# Side-chain substitutions in a minibinder for acyl carrier protein

Target, an acyl carrier protein from Geobacteraceae: MNREQISAEFGEILSSLLPGCGPVFGADQHLQRDLGLDSTQFVQLVVACEQRFDLQVSDAEILRLRTVGDCIAYLCRQRGV

Starting binder, 74 residues: SEFEKLVKEAKEELKEAKKGEASEGAIRRVLRKLLRMIQADPNSEEAKILRELFKELIKMLDKKIKEREEKENN

Structure prediction before any mutation:
């Protein structure tokens, strides 16, 4: 799995939580401030990513996942991309 | 059982959150566990119990976020 595939799969997950948005998102878009994810939707996003990419997001890393770009960069790091 | 262990864990985290002693990260970790178990069997009686705990922990998380943001503005 390469960076483009990771980005596309993340966009599909995020789009599924935000009807009428995506599946292509700008890297600088903030999940909560710009895209309007509430606390429930953010947890749903993290769980969906953990399941799709077969990983566990640590408590410390969750606080750093503020933008679309943050999430994609994190996923790429976890997959060695 | 995994259900009973998770209910106990969620109730303990909720108790800590009500005392103001739970971190946002710890609350989110339990929320993820609750959601995963709910999704595995969403129409079960177990899932109904887990959803109630999920709702209570979301309320505590939102309260903690609001308190953190107010400290930063004061």
């Amino acid at each position: 799995m390469n960076r483009e595939q990771i980005s596309a799969e993340f966009g599909e997950i995020l789009s599924s939580l935000l009807p009428g948005c995506g599946p292509v998102f700008g890297a600088d878009q903030h999940l909560q401030r710009d895209l309007g994810l509430d606390s429930t939707q953010f947890v749903q996003l993290v769980v969906a990513c953990e399941q799709r990419f077969d990983l566990q997001v640590s408590d410390a890393e969750i606080l750093r996942l503020r933008t679309v770009g943050d999430c994609i960069a994190y996923l790429c790091r976890q997959r060695g991309v | 059982s995994e259900f009973e262990k998770l209910v106990k864990e969620a109730k303990e985290e909720l108790k800590e959150a009500k005392k103001g002693e739970a971190s946002e990260g710890a609350i989110r970790r339990v929320l993820r566990k609750l959601l995963r178990m709910i999704q595995a069997d969403p129409n079960s009686e177990e899932a109904k119990i887990l959803r109630e705990l999920f709702k209570e922990l979301i309320k505590m998380l939102d309260k903690k976020i609001k308190e953190r943001e107010e400290k930063e503005n004061n």

The target site is largely helical, with a hydrophobic patch formed by Val43, Val46, Val47 and Ile62. Around it lie acidic Glu50 and Asp59 and polar Ser39 and Thr40. Binder helix 2 covers the patch and meets both acids, while helix 3 reaches target Ser39, Thr40 and Val43.

All structures and binding outcomes here are computed, and none has been measured. Each mutant is made from, and compared with, the incumbent, meaning the best design so far.

## Helix 2 and the acidic rim

Changing binder arginine 29 to glutamine is predicted to be neutral. The salt bridge to target Asp59 gives way to a glancing contact, suggesting that this charge pair is dispensable.

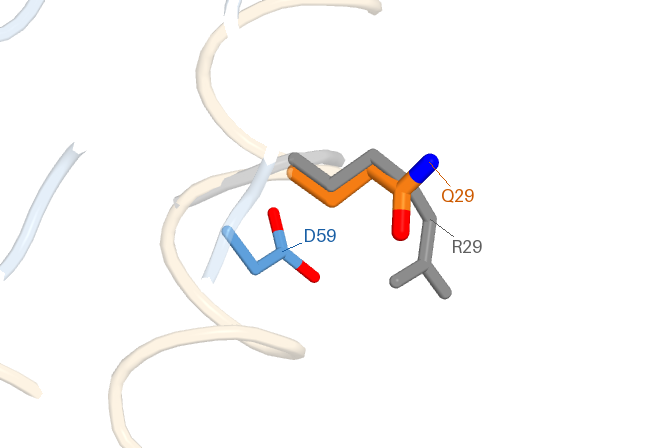
Arginine 29 to glutamine, with the old side chain gray, the new one orange and target Asp59 blue. Dashes in these pictures mark polar contacts in a single prediction; the text follows the consensus of the predictions, so the two can differ.

Arginine 36 to tyrosine makes no appreciable predicted difference. Tyrosine still rests against target Val47, adds Gln51 and replaces the Glu50 salt bridge with a hydrogen bond, apparently an even trade. The starting design remains the incumbent.

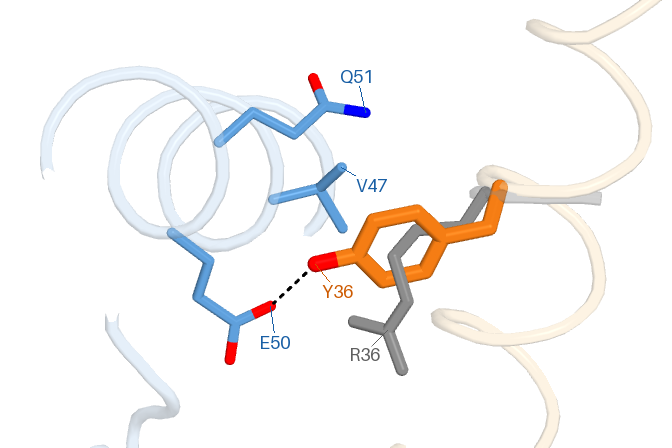
Arginine 36 to tyrosine, with target Val47, Glu50 and Gln51.

## The valine patch and its borders

For leucine 31 to phenylalanine, in helix 2, the predicted effect is strongly negative. Leucine sits against target Val43, whereas the mutant cannot be placed on the target with confidence. The ring may be too bulky for this space.

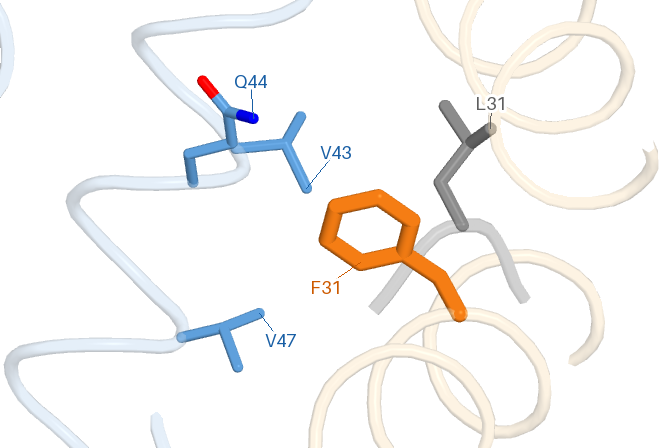
Leucine 31 to phenylalanine, with target Val43, Gln44 and Val47.

A mutant combining arginine 36 to isoleucine with phenylalanine 54 to leucine is predicted to be highly deleterious. In the incumbent, Arg36 meets target Val47 and Glu50, and Phe54 in helix 3 covers target Thr40 and Val43. No reliable complex emerges, and the loss cannot be assigned to either substitution alone.

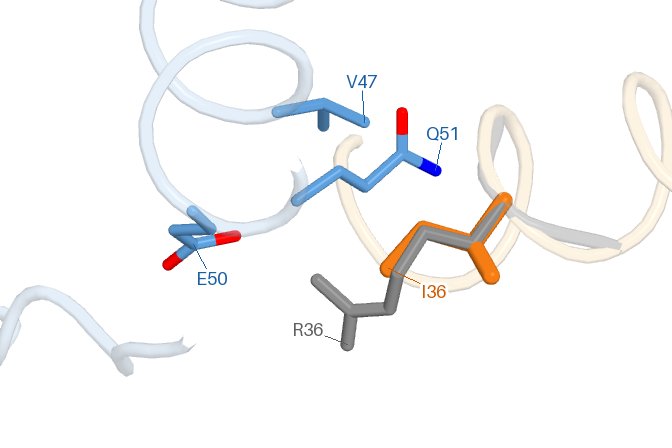
Arginine 36 to isoleucine, overlaid on the earlier design's pose, with target Val47, Glu50 and Gln51.

Arginine 29 to asparagine comes out neutral in the prediction and is not kept. The short amide loses the bridge to target Asp59 and finds no lasting partner, again implying that the bridge contributes little.

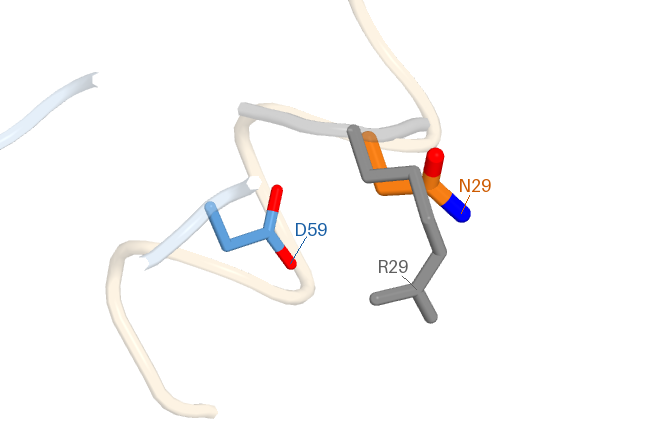
Arginine 29 to asparagine, with target Asp59.

In helix 3, isoleucine 58 to leucine has a large negative predicted effect. Isoleucine lies against target Ser39 and Thr40, and with leucine the binding arrangement becomes uncertain. Since the two are isomers, shape probably matters more here than hydrophobicity alone.

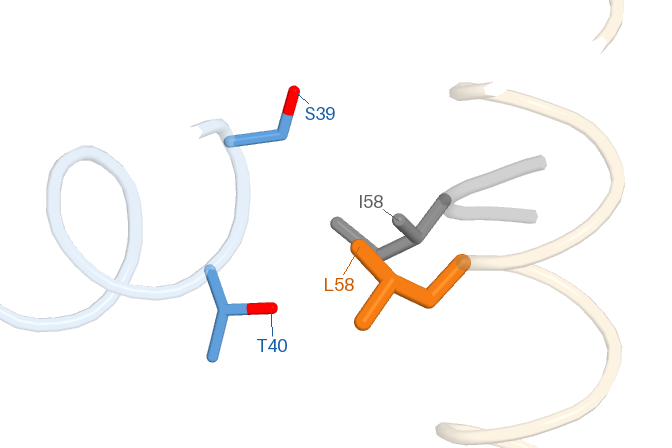
Isoleucine 58 to leucine, with target Ser39 and Thr40.

Leucine 35 to valine, in helix 2, is predicted to be beneficial, and this mutant becomes the incumbent. Leucine spans target Val43, Gln44 and Val47, while the shorter valine reaches only Val47. Binder Phe54 also loses target Val43, so the contacts do not explain the gain.

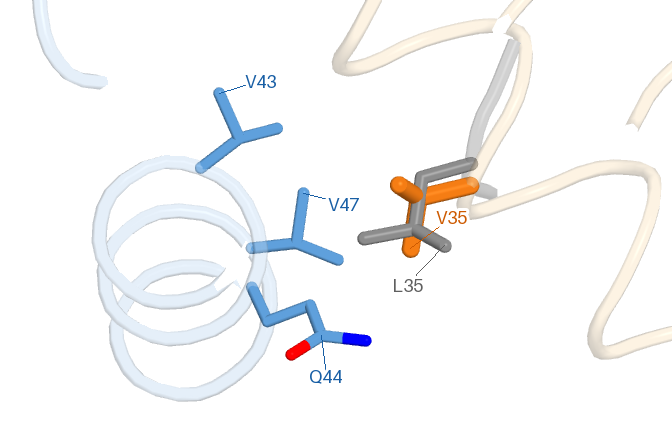
Leucine 35 to valine, with target Val43, Gln44 and Val47.

Together, arginine 29 to glutamine and arginine 32 to phenylalanine are predicted to be neutral, and the pair is set aside. Binder Arg32 contacts target Val46 and Val47, bridges Glu50 and Asp59, and hydrogen-bonds to the Val57 backbone. Phenylalanine gives up those polar bonds and covers target Val43, Val46, Val47 and Ile62. Binder Gln29 only grazes target Val57, while binder Arg28 takes over the bridge to Asp59. Gains and losses may cancel.

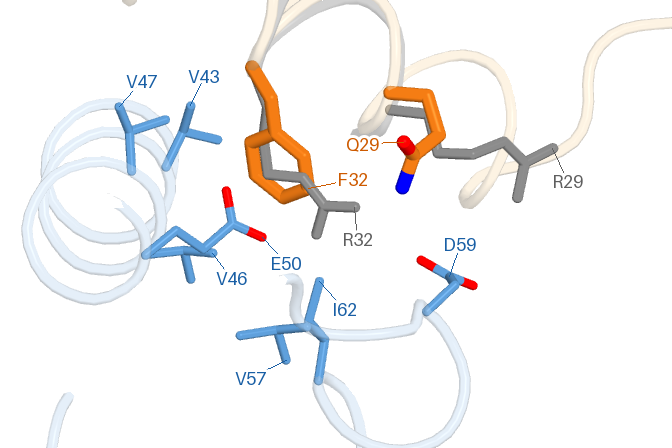
Arginine 32 to phenylalanine and arginine 29 to glutamine, with target Val43, Val46, Val47, Glu50, Val57, Asp59 and Ile62.

Leucine 31 to isoleucine is predicted to be severely deleterious, leaving no dependable model of the complex. With phenylalanine also disfavored, the contact with target Val43 seems to need leucine's particular shape.

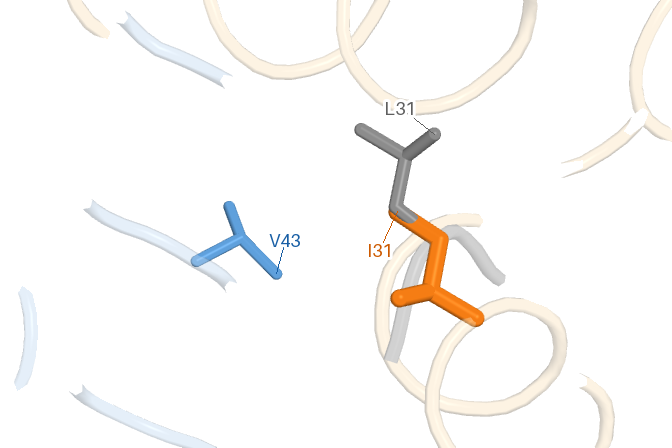
Leucine 31 to isoleucine, with target Val43.

With isoleucine 58 to methionine, the predicted effect is sharply negative. The mutant has no convincing placement on the target. A flexible, unbranched chain may fail to reproduce isoleucine's compact fit beside target Ser39 and Thr40.

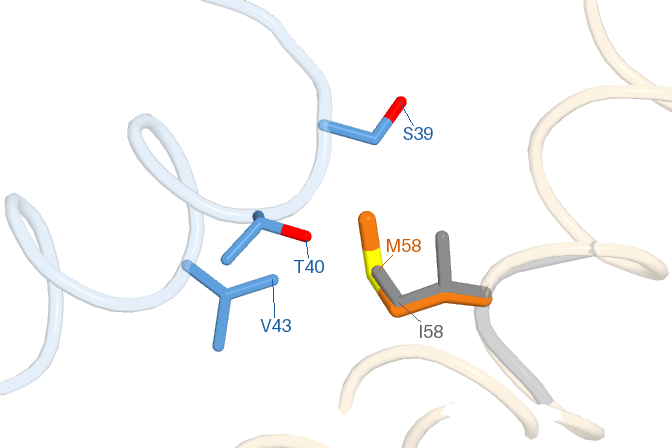
Isoleucine 58 to methionine, overlaid on the earlier design's pose, with target Ser39, Thr40 and Val43.

Pairing arginine 32 to phenylalanine with lysine 66 to alanine has a positive predicted effect, and both are carried forward. Phe32 again exchanges polar bonds for broader packing across the target's three valines and Ile62. In helix 3, Phe54 regains target Val43 and Ile58 loses target Thr40, while position 66 has no stable contact before or after. The ring is a plausible contributor, but neither substitution is tested alone.

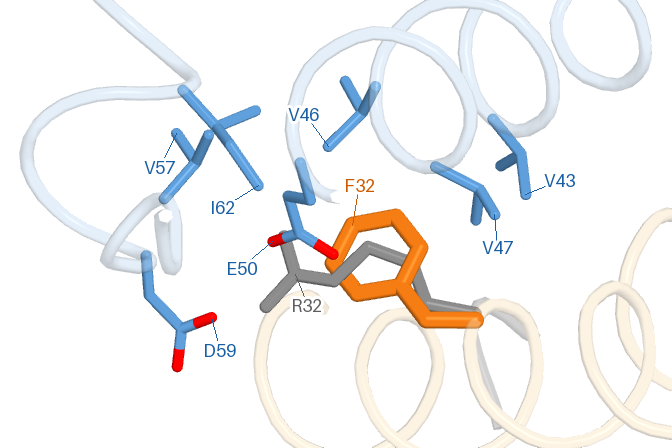
Arginine 32 to phenylalanine, with target Val43, Val46, Val47, Glu50, Val57, Asp59 and Ile62.

## The target's Ile62 flank and the binder's periphery

Arginine 28 to tyrosine, in helix 2, is predicted to be beneficial and joins the incumbent. Arginine packs only against target Ile62, whereas tyrosine reaches Phe42, Val43, Ile62 and Leu63. Binder Glu24 also gains contact with target Leu63. A broad ring probably suits this nonpolar surface better than a charged chain.

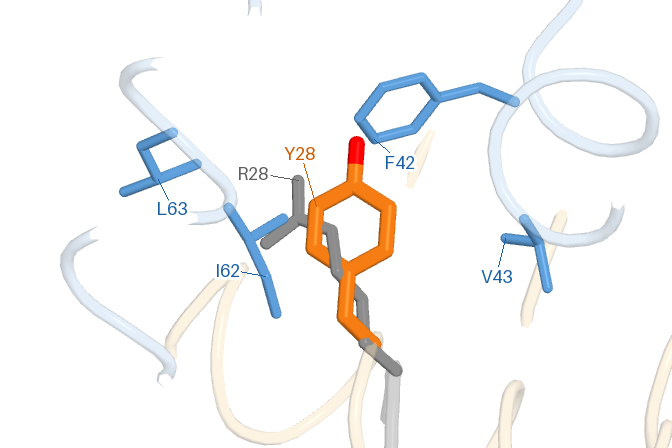
Arginine 28 to tyrosine, with target Phe42, Val43, Ile62 and Leu63.

In helix 1, lysine 19 to alanine leaves the prediction essentially unchanged and is not retained. Neither side chain consistently reaches the target.

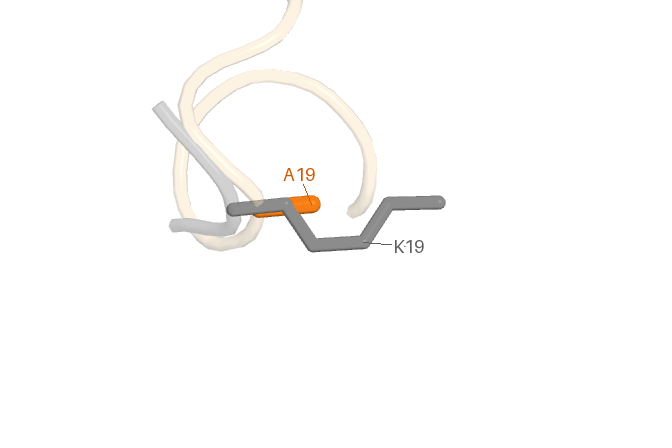
Lysine 19 to alanine, with no target residue near enough to draw.

Alanine 26 to serine, in helix 2, is predicted to be neutral, so alanine stays. Both residues merely brush target Asp59, and the added hydroxyl gains no bond to it.

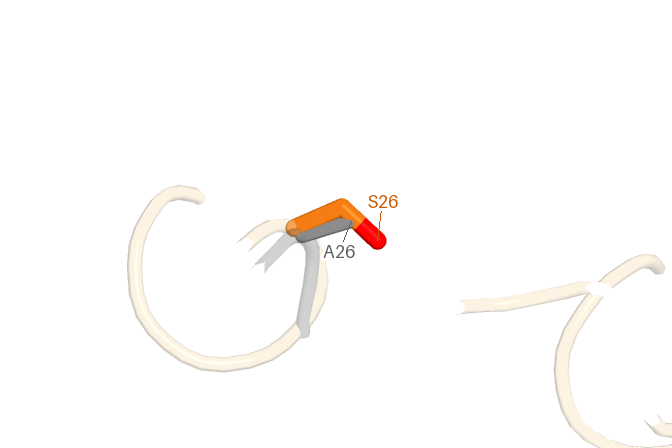
Alanine 26 to serine, with no target residue within drawing range.

## The central patch and its polar edges

Returning valine 35 to leucine has a neutral predicted effect, and valine stays. Leucine recovers target Val43 and Gln44 alongside Val47. Valine's earlier advantage may therefore depend on neighboring residues, which have since changed.

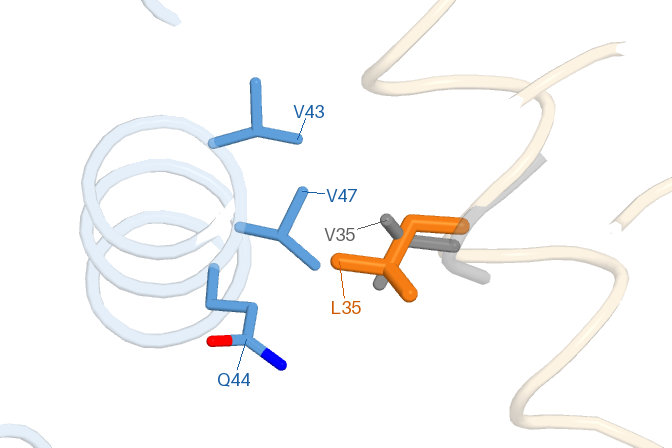
Valine 35 to leucine, with target Val43, Gln44 and Val47.

Arginine 29 to tyrosine plus isoleucine 58 to histidine is predicted to be strongly deleterious. The original residues contact target Asp59 and Ser39 respectively, and the mutant yields no trustworthy binding geometry. The earlier sensitivity of binder position 58 makes histidine a suspect, although this pair cannot separate the two effects.

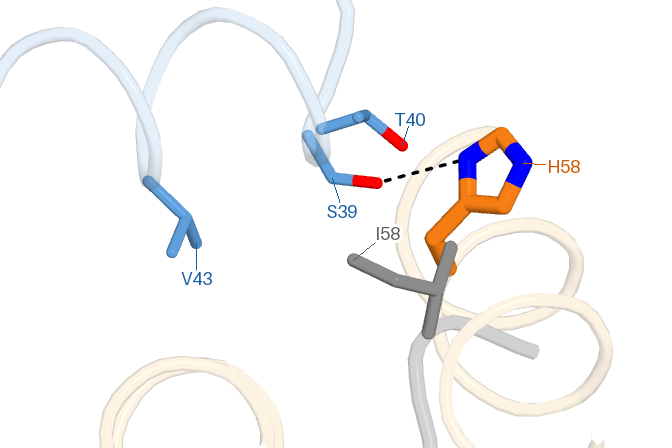
Isoleucine 58 to histidine, with target Ser39, Thr40 and Val43.

The predicted effect of arginine 36 to alanine is negative. The salt bridge to target Glu50 disappears, leaving only a faint contact with Gln51. Given that tyrosine is tolerated in the starting design, this position may need reach and a polar partner for Glu50 more than a charge.

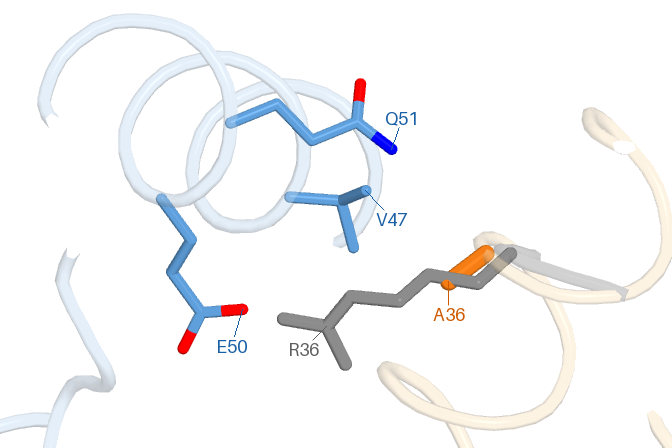
Arginine 36 to alanine, with target Val47, Glu50 and Gln51.

Arginine 29 to glutamate is predicted to be deleterious. Arginine lies against target Asp59 and pairs with its charge, while glutamate brings a second negative charge close. Repulsion is the likely cost, since uncharged amides are tolerated here.

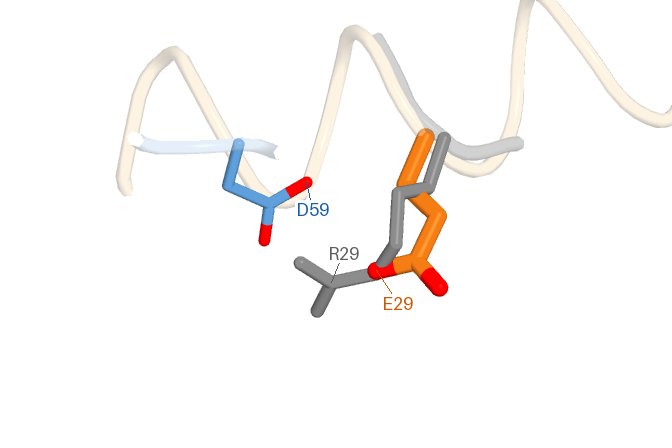
Arginine 29 to glutamate, with target Asp59.

On the present incumbent, arginine 29 to glutamine is predicted to be beneficial and is adopted. Glutamine replaces the salt bridge with hydrogen bonds to target Asp59 and the Val57 backbone. The same substitution is neutral in the starting design, where binder Arg32 bonds to that backbone, so the altered neighbors may now let glutamine settle there.

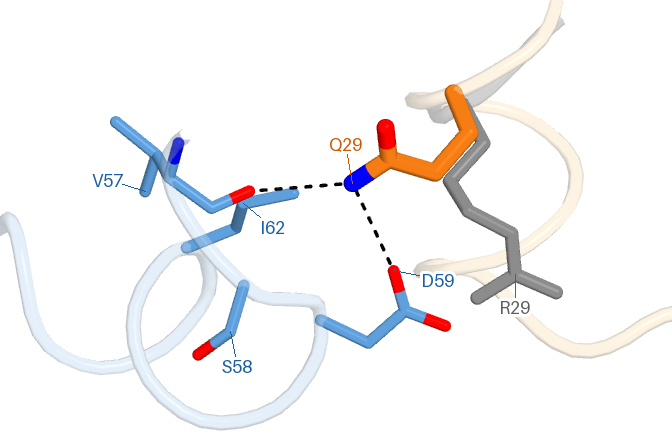
Arginine 29 to glutamine, with target Val57, Ser58, Asp59 and Ile62.

## The whole interface

The best design carries Tyr28, Gln29, Phe32, Val35 and Ala66. It is predicted to be far better than the starting binder, and its interface is modelled with confidence.

Final sequence: SEFEKLVKEAKEELKEAKKGEASEGAIYQVLFKLVRMIQADPNSEEAKILRELFKELIKMLDKKIAEREEKENN

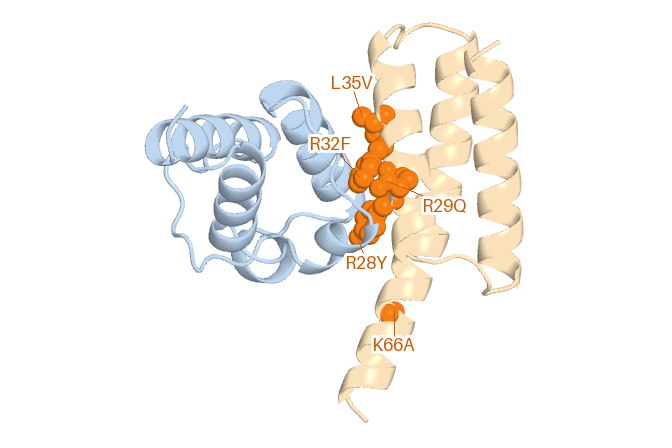
The final complex, with the target pale blue, the binder pale orange and side chains that differ from the start as orange spheres.

The predictions favor a hydrophobic face on binder helix 2. Tyr28 covers target Phe42, Val43 and Ile62, while Phe32, adopted together with Ala66, spans the valine patch. Position 31 calls for leucine against target Val43, and position 35 accepts valine or leucine once the aromatics are present. Helix 3 supplies Phe54 against target Thr40 and Val43, with binder Ile58 and Asp62 meeting target Ser39.

At the rim, the predictions favor polar side chains with enough reach: Gln29 for target Val57 and Asp59, and Arg36 for target Glu50. Binder Gln39 adds a hydrogen bond to target Gln51. They disfavor an acid at binder position 29, truncation to alanine at 36, and even conservative replacements of Leu31 or Ile58.